The binder, an antibody Fv, covered a mostly helical patch on the meiotic recombination protein DMC1 from Pucciniales, where acidic and basic side chains lay beside exposed leucines and a short glycine-containing loop. All structures and effects on binding described here were computed, and none has been tested experimentally.

Target sequence: MSADSETRFFTDVDALQDLGISAQDIKKLKEGGFATVKAVLTASRRQLANIKGISETKVEKIKDSASKLSGPSFKTG

Starting design: VH: EVQLVESGGGLVQPGGSLRLSCAASGFTLSNYRMHWVRQAPGKGLEWVAVVIPKIGIINYADSVKGRFTISADTSKNTAYLQMNSLRAEDTAVYYCSRDDFPSPGPSYYWGQGTLVTVSS VL: DIQMTQSPSSLSASVGDRVTITCRASQDIFEYLAWYQQKPGKAPKLLIYSADKLQSGVPSRFSGSRSGTDFTLTISSLQPEDFATYYCQQTGYSGGVGTFGQGTKVEIK

Modelled complex:
């Protein structure tokens, strides 16, 4: 098993589908240049809302979902 | 290395209950999507349920919603499928599976399956 | 729910034949489709993910393609070990839900 399996699993913006973001909205995010969960988290609400077909209500759900995937992890050896 | 072993299948009467286990080894179960997929004798594959323990996501197929409960025990690295109010049409081999893809749904690792027979 | 219509239900072919199996999704699922092979008494084996990506360890005679909501699995030169049942699965459903096609049985002619 790859050492990166867990990280890769939640890195791609596709992973937001687990939290109810539709495949259609995932495609819109990718076309808008937001291909990773981190890119979604670091984007401003304005940047995401500028994506055609992504309303402010959807932006809130998308950012909330990205936050849930990026939840805290322990970094102890 | 990665292994999934289902257990708990057997013969049960309609209306009865059964709990299936999927013991995982070679990875930390809580970090992955864990699925149950079933296959009735001579029939195709049917997705049943998913649990993603890390983020608390659970979903079910409409055919089992309200009767089946998927769960995970991270201390035992085991997923479960509690099946209540069983019907003849629930007769199937039940597989557990895991994926490690960015996209949800595709499963690379599968168990051997456990047979559930619901019959009078 | 997204319906996956797989065709044909069965086919007969000889070793060396080119085999084509199709799935149609009831709505746009983009590239979120996987193909599996299953032999009797065995668990399914992942062949193709993301419509056209070959899984590691799968022979290159297997390939996948997409045109809109139509997806195709092709076996370029059928081998004796390829007689099996094949399933497509849509994998881009929200909440981790995925629907399978009904399967295609590939039999010896």
């Amino acid at each position: 098993m790859s050492a990166d399996s867990e990280t890769r699993f939640f890195t791609d913006v596709d992973a937001l589908q687990d939290l109810g973001i539709s495949a259609q909205d995932i495609k819109k995010l990718k076309e808008g240049g937001f291909a990773t969960v981190k890119a979604v988290l670091t984007a401003s609400r304005r940047q995401l809302a500028n994506i055609k077909g992504i309303s402010e209500t959807k932006v809130e759900k998308i950012k909330d979902s990205a936050s849930k995937l990026s939840g805290p992890s322990f970094k102890t050896g | 290395e990665v292994q999934l072993v289902e257990s708990g299948g057997g013969l049960v009467q309609p209306g009865g209950s059964l709990r299936l286990s999927c013991a995982a080894s070679g990875f930390t179960l809580s970090n992955y999507r864990m699925h149950w997929v079933r296959q009735a004798p001579g029939k195709g594959l049917e997705w049943v349920a998913v649990v993603i323990p890390k983020i608390g996501i659970i979903n079910y197929a409409d055919s089992v919603k309200g009767r089946f409960t998927i769960s995970a025990d991270t201390s035992k690295n085991t997923a479960y499928l509690q099946m209540n109010s069983l019907r003849a049409e629930d007769t199937a081999v039940y597989y557990c599976s895991r994926d490690d893809f960015p996209s949800p749904g595709p499963s690379y690792y599968w168990g051997q399956g456990t047979l559930v027979t619901v019959s009078s | 729910d997204i319906q996956m219509t797989q065709s044909p239900s069965s086919l007969s072919a000889s070793v060396g034949d080119r085999v084509t199996i199709t799935c149609r999704a009831s709505q746009d699922i983009f590239e979120y489709l996987a193909w599996y092979q299953q032999k009797p008494g065995k668990a399914p084996k992942l062949l193709i993910y993301s419509a056209d990506k070959l899984q590691s360890g799968v022979p290159s005679r297997f390939s996948g393609s997409r045109s809109g909501t139509d997806f195709t699995l092709t076996i370029s030169s059928l081998q004796p070990e390829d007689f099996a049942t094949y399933y497509c699965q849509q994998t881009g459903y929200s909440g981790g839900v995925g629907t399978f096609g009904q399967g295609t049985k590939v039999e010896i002619k």

Binder residues are marked HC (heavy chain) or LC (light chain), and all others belong to the target. Numbering runs sequentially along each chain and follows no antibody scheme. Each mutant was built on the best design so far, the incumbent, and compared with it.

The first mutant combined HC R33K, HC F101I, HC S103E and LC Y93F. HC R33 had rested against F9 and formed a salt bridge with D18, while the other three had grazed F9, D14 and Q17, respectively. The combination was predicted to be strongly deleterious, and no reliable complex emerged. Lysine keeps arginine's charge but lacks its broad hydrogen-bonding head, although the loss could not be assigned to any one mutation.

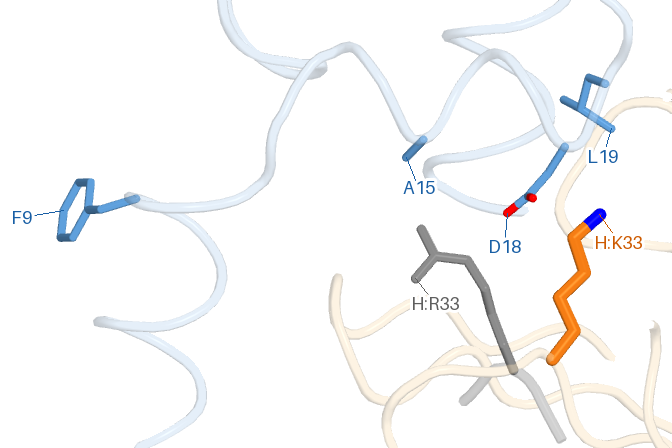
HC R33K near target F9, A15, D18 and L19, with the old side chain gray, the new one orange and the target blue. Only one of the repeated predictions is pictured each time, with dashes for its possible hydrogen bonds; the text follows the consensus of the predictions, so the two can differ.

HC I52M, HC I57T, HC F101Y and HC Y109Q came next. The isoleucines had packed against D18 and L19, respectively, whereas HC F101 had brushed F9 and HC Y109 had brushed M1. This mutant scored below the incumbent. Its placement was uncertain, so poorer nonpolar packing by CDR-H2 remained only a possible cause.

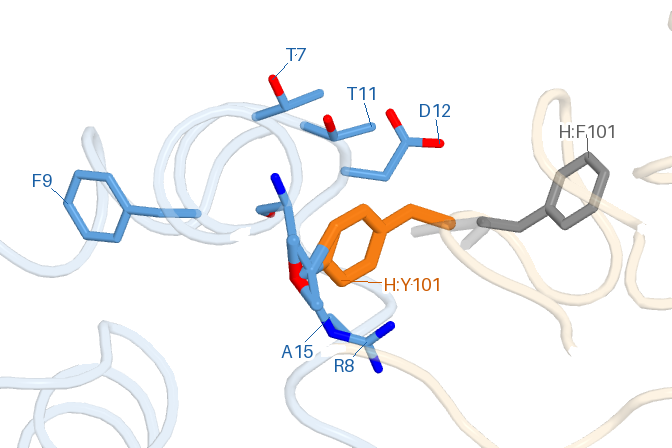
HC F101Y beside target R8, F9, T11 and A15.

Another mutant carried HC D100E, LC T91Y, LC Y93G and LC G95L. HC D100 had paired with R8, LC T91 had lacked a steady partner, LC Y93 had skimmed Q17, and LC G95 had made a backbone-to-backbone hydrogen bond with Q17. The set was predicted to be beneficial and became the incumbent.

The binder shifted. LC L95 kept the backbone bond and added packing on L19 and G20, LC Y91 and LC G93 lightly touched Q17, and HC E100 gave up the salt bridge. HC F101 reached L69 and HC P102 settled on T11 and A15, while HC packing on E6 and F10, and that of HC R33 on D18, disappeared. Covering more nonpolar surface plausibly helped, but no mutation could be credited alone.

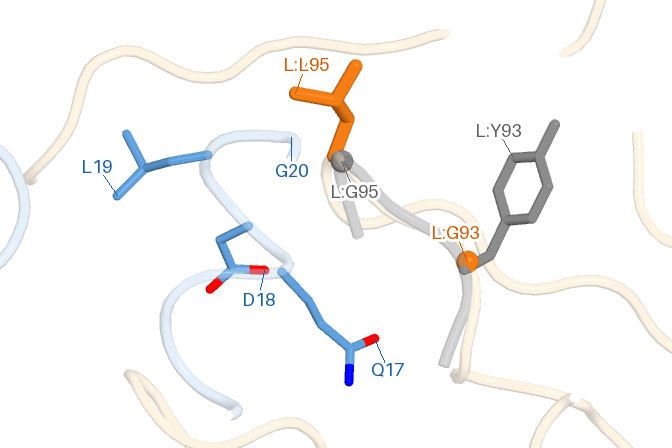
LC G95L and LC Y93G alongside target Q17, D18, L19 and G20.

LC G96R replaced a glycine that had only just reached D18. By the model, this mutant was less likely to bind. The arginine packed against D18 without forming a salt bridge, and the LC G92 backbone gained a hydrogen bond to Q17. However, HC P102 lost A15, LC F30 lost Q24 and LC S94 lost G20, suggesting that the added bulk unsettled the surrounding fit.

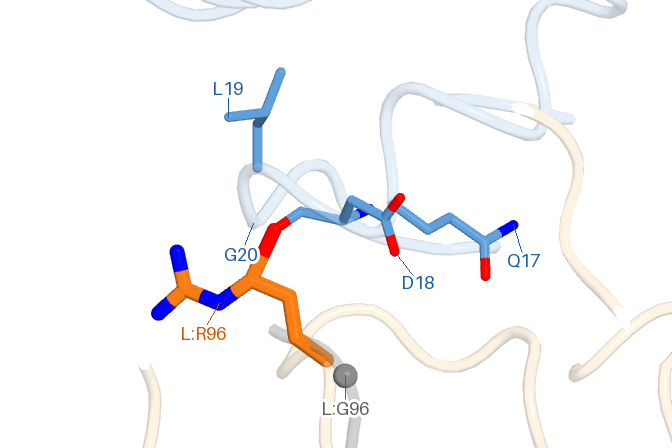
LC G96R next to target Q17, D18, L19 and G20.

HC R33K, HC I55K, HC R98N and LC L95Q were then tried together. HC R33 had bridged to D18, HC I55 had lain on L19 and L69, HC R98 had made no lasting contact, and LC L95 had held Q17, L19 and G20. These mutations were expected to reduce affinity sharply.

HC K33 and LC Q95 preserved their predecessors' contacts. HC K55 left L19 and hydrogen-bonded to the backbone of K68, L69 and G71, while HC K54 gained S73 and F74 and LC Y32 stopped packing on D14. The new polar bonds may have been poor compensation for nonpolar cover of L19. Losing HC R98, which commonly supports the base of CDR-H3, could also have mattered.

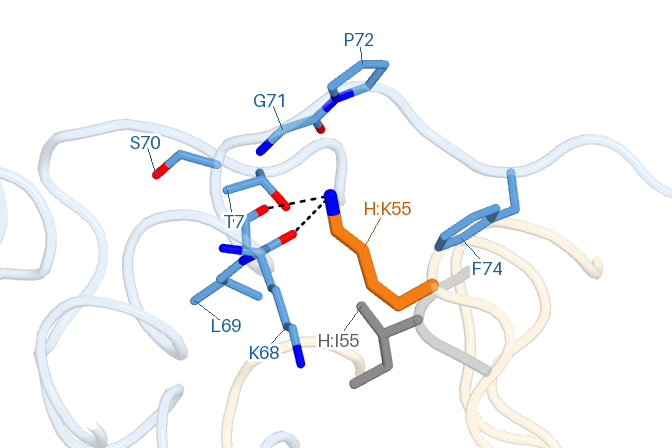
HC I55K near target K68, L69 and G71.

LC Y32F removed the hydroxyl from a tyrosine that had hydrogen-bonded to D14 and Q17 and packed on D14. It scored far below the incumbent. The binder moved, leaving the phenylalanine against A23 with neither hydrogen bond. Since nothing else was mutated, the hydroxyl probably helped anchor LC on this polar part of the helix.

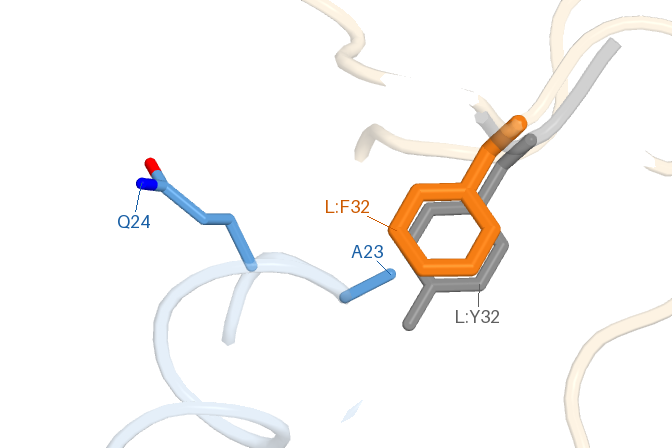
LC Y32F beside target A23 and Q24, with the old binder laid onto the new pose.

LC G92E put an acidic side chain where glycine had lightly touched Q17 and A23. The predicted effect was severely deleterious, and the model could not place the binder convincingly. The site may have lacked room for a large side chain, or the loop may have needed backbone angles that glycine adopts most easily.

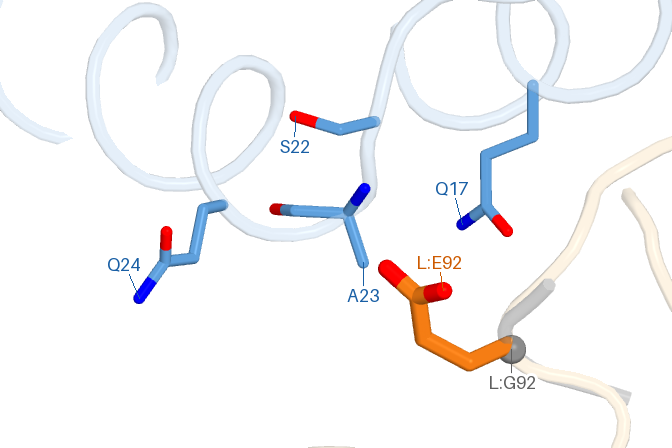
LC G92E near target Q17, S22, A23 and Q24, with the mutant laid onto the earlier design's pose.

LC G93S changed a glycine at the fringe of Q17. The mutant scored above the incumbent and replaced it. Serine itself still only grazed Q17, but HC P104 now packed against that residue. The benefit was probably indirect, perhaps because a small side chain steadied CDR-L3 without crowding it.

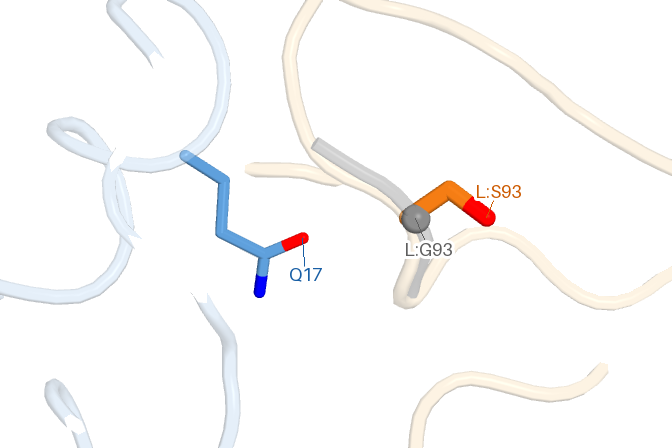
LC G93S beside target Q17.

HC R33Y exchanged the salt-bridge partner of D18 for an uncharged ring. The model rated it much less likely to bind and found no dependable binding position. This isolated change suggested that D18 needed a positive partner, though the ring's shape may also have fitted badly.

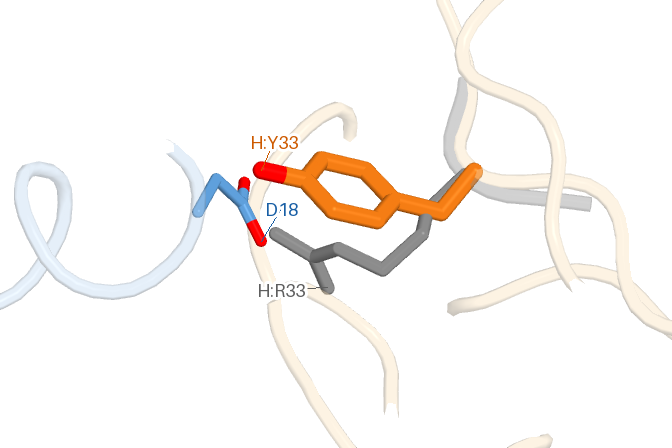
HC R33Y near target D18, with the mutant laid onto the earlier design's pose.

HC R33Y was also combined with HC K54N, HC I57H and LC F30V. Besides the bridge to D18, this altered a lysine near the like-charged R8, an isoleucine on L19 and a phenylalanine spanning A23, Q24 and K27. A large drop in affinity was predicted, with no well-defined complex. HC R33Y could have accounted for that by itself, so little was learned about its companions.

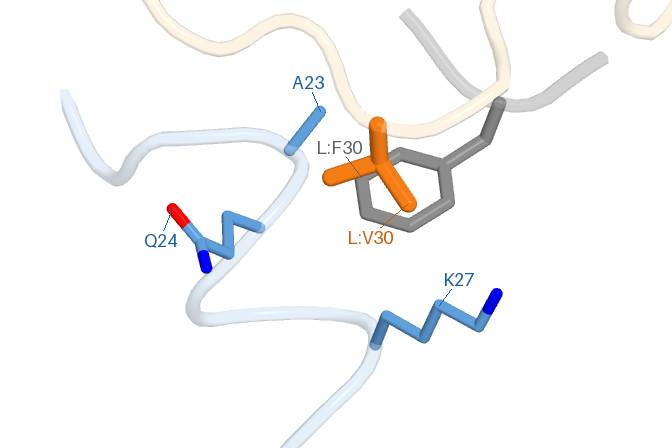
LC F30V facing target A23, Q24 and K27.

The next mutant held HC I55V, HC I57Y, HC F101P and LC S94Q. Both isoleucines had contacted L19, HC F101 had rested on D18 and L69, and LC S94 had lain against G20. It fell far below the incumbent in score, and its orientation was unresolved. Reshaping so much packing, including a proline that would constrain CDR-H3, may have spoiled the fit around the target's leucines.

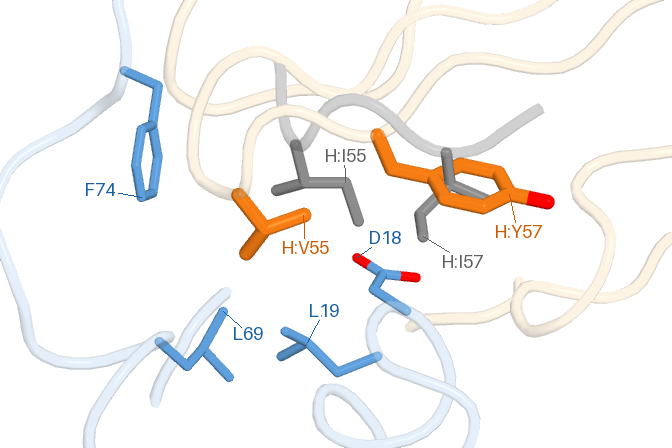
HC I55V and HC I57Y near target D18, L19, L69 and F74.

HC F101Y, HC S107G, LC S93Y and LC L95G followed. HC F101 had packed on D18 and L69, HC S107 had lacked a stable contact, LC S93 had brushed Q17, and LC L95 had bonded to Q17 while covering L19 and G20. Together they were predicted to be highly deleterious.

LC G95 retained only the backbone bond, HC Y101 merely skimmed R8, D18 and L69, and LC Y93 still grazed Q17, which HC P104 had released. Hydrogen bonds appeared from HC S103 to D14 and from LC Y32 to Q17, but seemingly could not offset the lost packing.

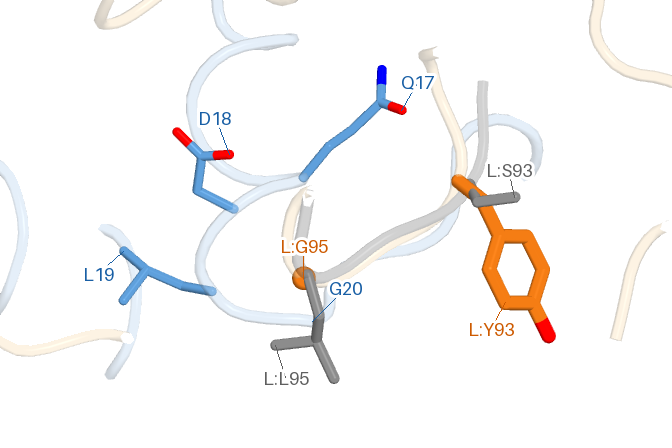
LC L95G and LC S93Y alongside target Q17, D18, L19 and G20.

LC D28G removed a side chain that had scarcely touched Q24. This mutant was far less likely to bind, by the model, and had no trustworthy placement. So slight a contact did not explain the result, though glycine may have loosened CDR-L1.

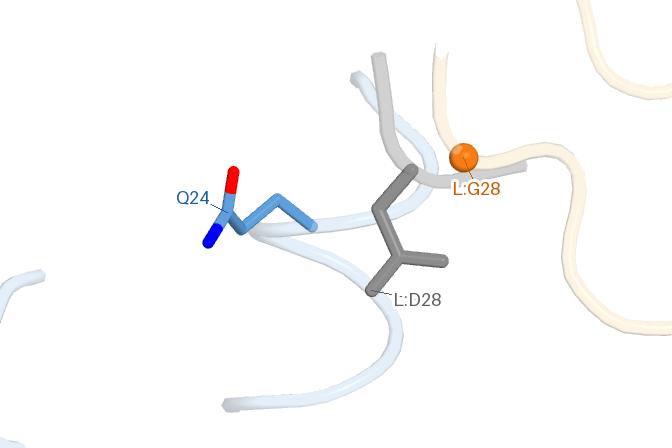
LC D28G near target Q24.

LC G98T altered a position with no persistent target contact. It was expected to enhance affinity and was carried forward. Threonine made no steady contact either, and HC I57 lost its packing on L19, so the contacts offered no explanation. A firmer CDR-L3 was one possibility.

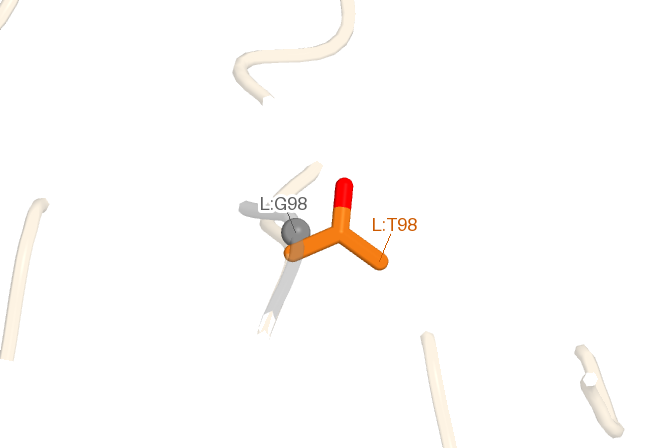
LC G98T, with no target residue close enough to be drawn.

LC F30Y added a hydroxyl to the ring lying across A23, Q24 and K27. The change was predicted to be about neutral, and the incumbent stayed. Tyrosine kept the same contacts, suggesting that the ring did the work.

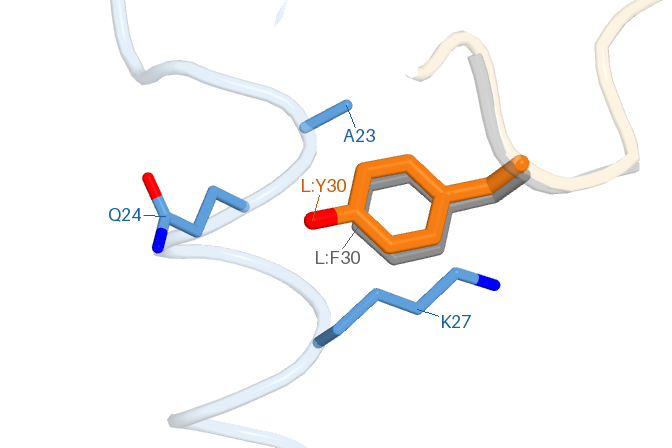
LC F30Y against target A23, Q24 and K27.

LC G92Y placed a ring at the glycine bordering Q17 and A23. It scored far below the incumbent and yielded no credible complex. Glutamate and tyrosine differ chemically yet fared alike, which pointed to limited space or backbone geometry more than to charge.

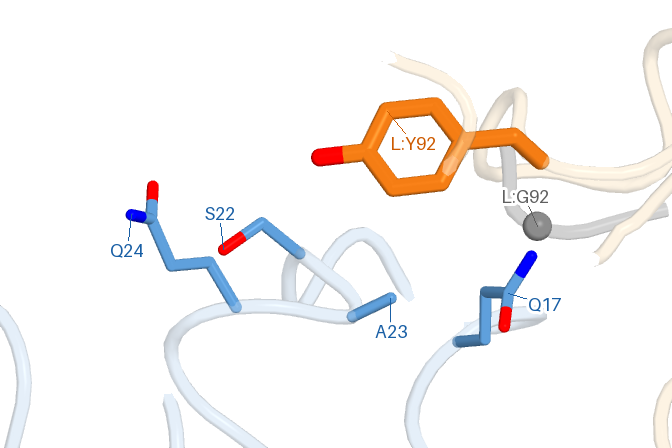
LC G92Y near target Q17, S22, A23 and Q24.

The best design overall carried HC D100E, LC T91Y, LC Y93S (by way of glycine), LC G95L and LC G98T. It scored far above the starting design, and its interface was modeled with confidence.

Final design: VH: EVQLVESGGGLVQPGGSLRLSCAASGFTLSNYRMHWVRQAPGKGLEWVAVVIPKIGIINYADSVKGRFTISADTSKNTAYLQMNSLRAEDTAVYYCSRDEFPSPGPSYYWGQGTLVTVSS VL: DIQMTQSPSSLSASVGDRVTITCRASQDIFEYLAWYQQKPGKAPKLLIYSADKLQSGVPSRFSGSRSGTDFTLTISSLQPEDFATYYCQQYGSSLGVTTFGQGTKVEIK

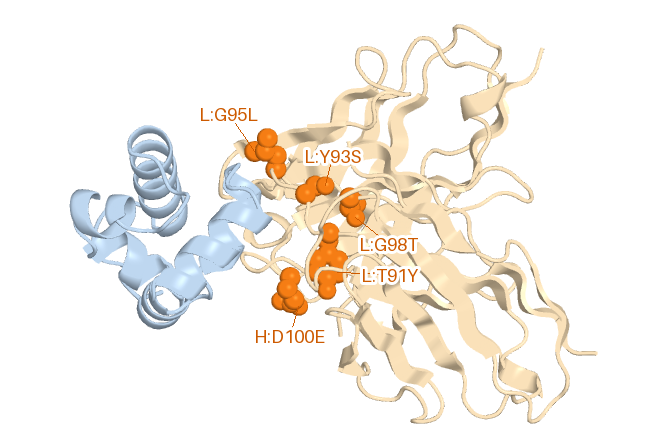
The whole final complex, with the target pale blue, the binder pale orange and the side chains that differ from the start as orange spheres.

For this target, the predictions favored polar anchors surrounded by close packing. The anchors were HC R33 paired with D18, the LC Y32 hydroxyl bonded to D14, and the LC L95 backbone bonded to Q17. The LC E31 salt bridge to K27 persisted but was never tested by mutation. Either phenylalanine or tyrosine at LC 30 suited the A23, Q24 and K27 surface. The favored designs also put nonpolar side chains on L19 and L69, through HC I55, HC F101 and LC L95, although these were varied only in groups. HC I52 packed on D18, and HC P102 and HC P104 covered T11, D14, A15 and Q17.

Within CDR-L3, the model preferred glycine at LC 92 and LC 96, serine at LC 93 and threonine at LC 98. It disfavored losing the charge at HC 33 or the hydroxyl at LC 32, putting glycine at LC 28, adding bulk at LC 92 or LC 96, and combinations that traded packing on the target's leucines for extra hydrogen bonds.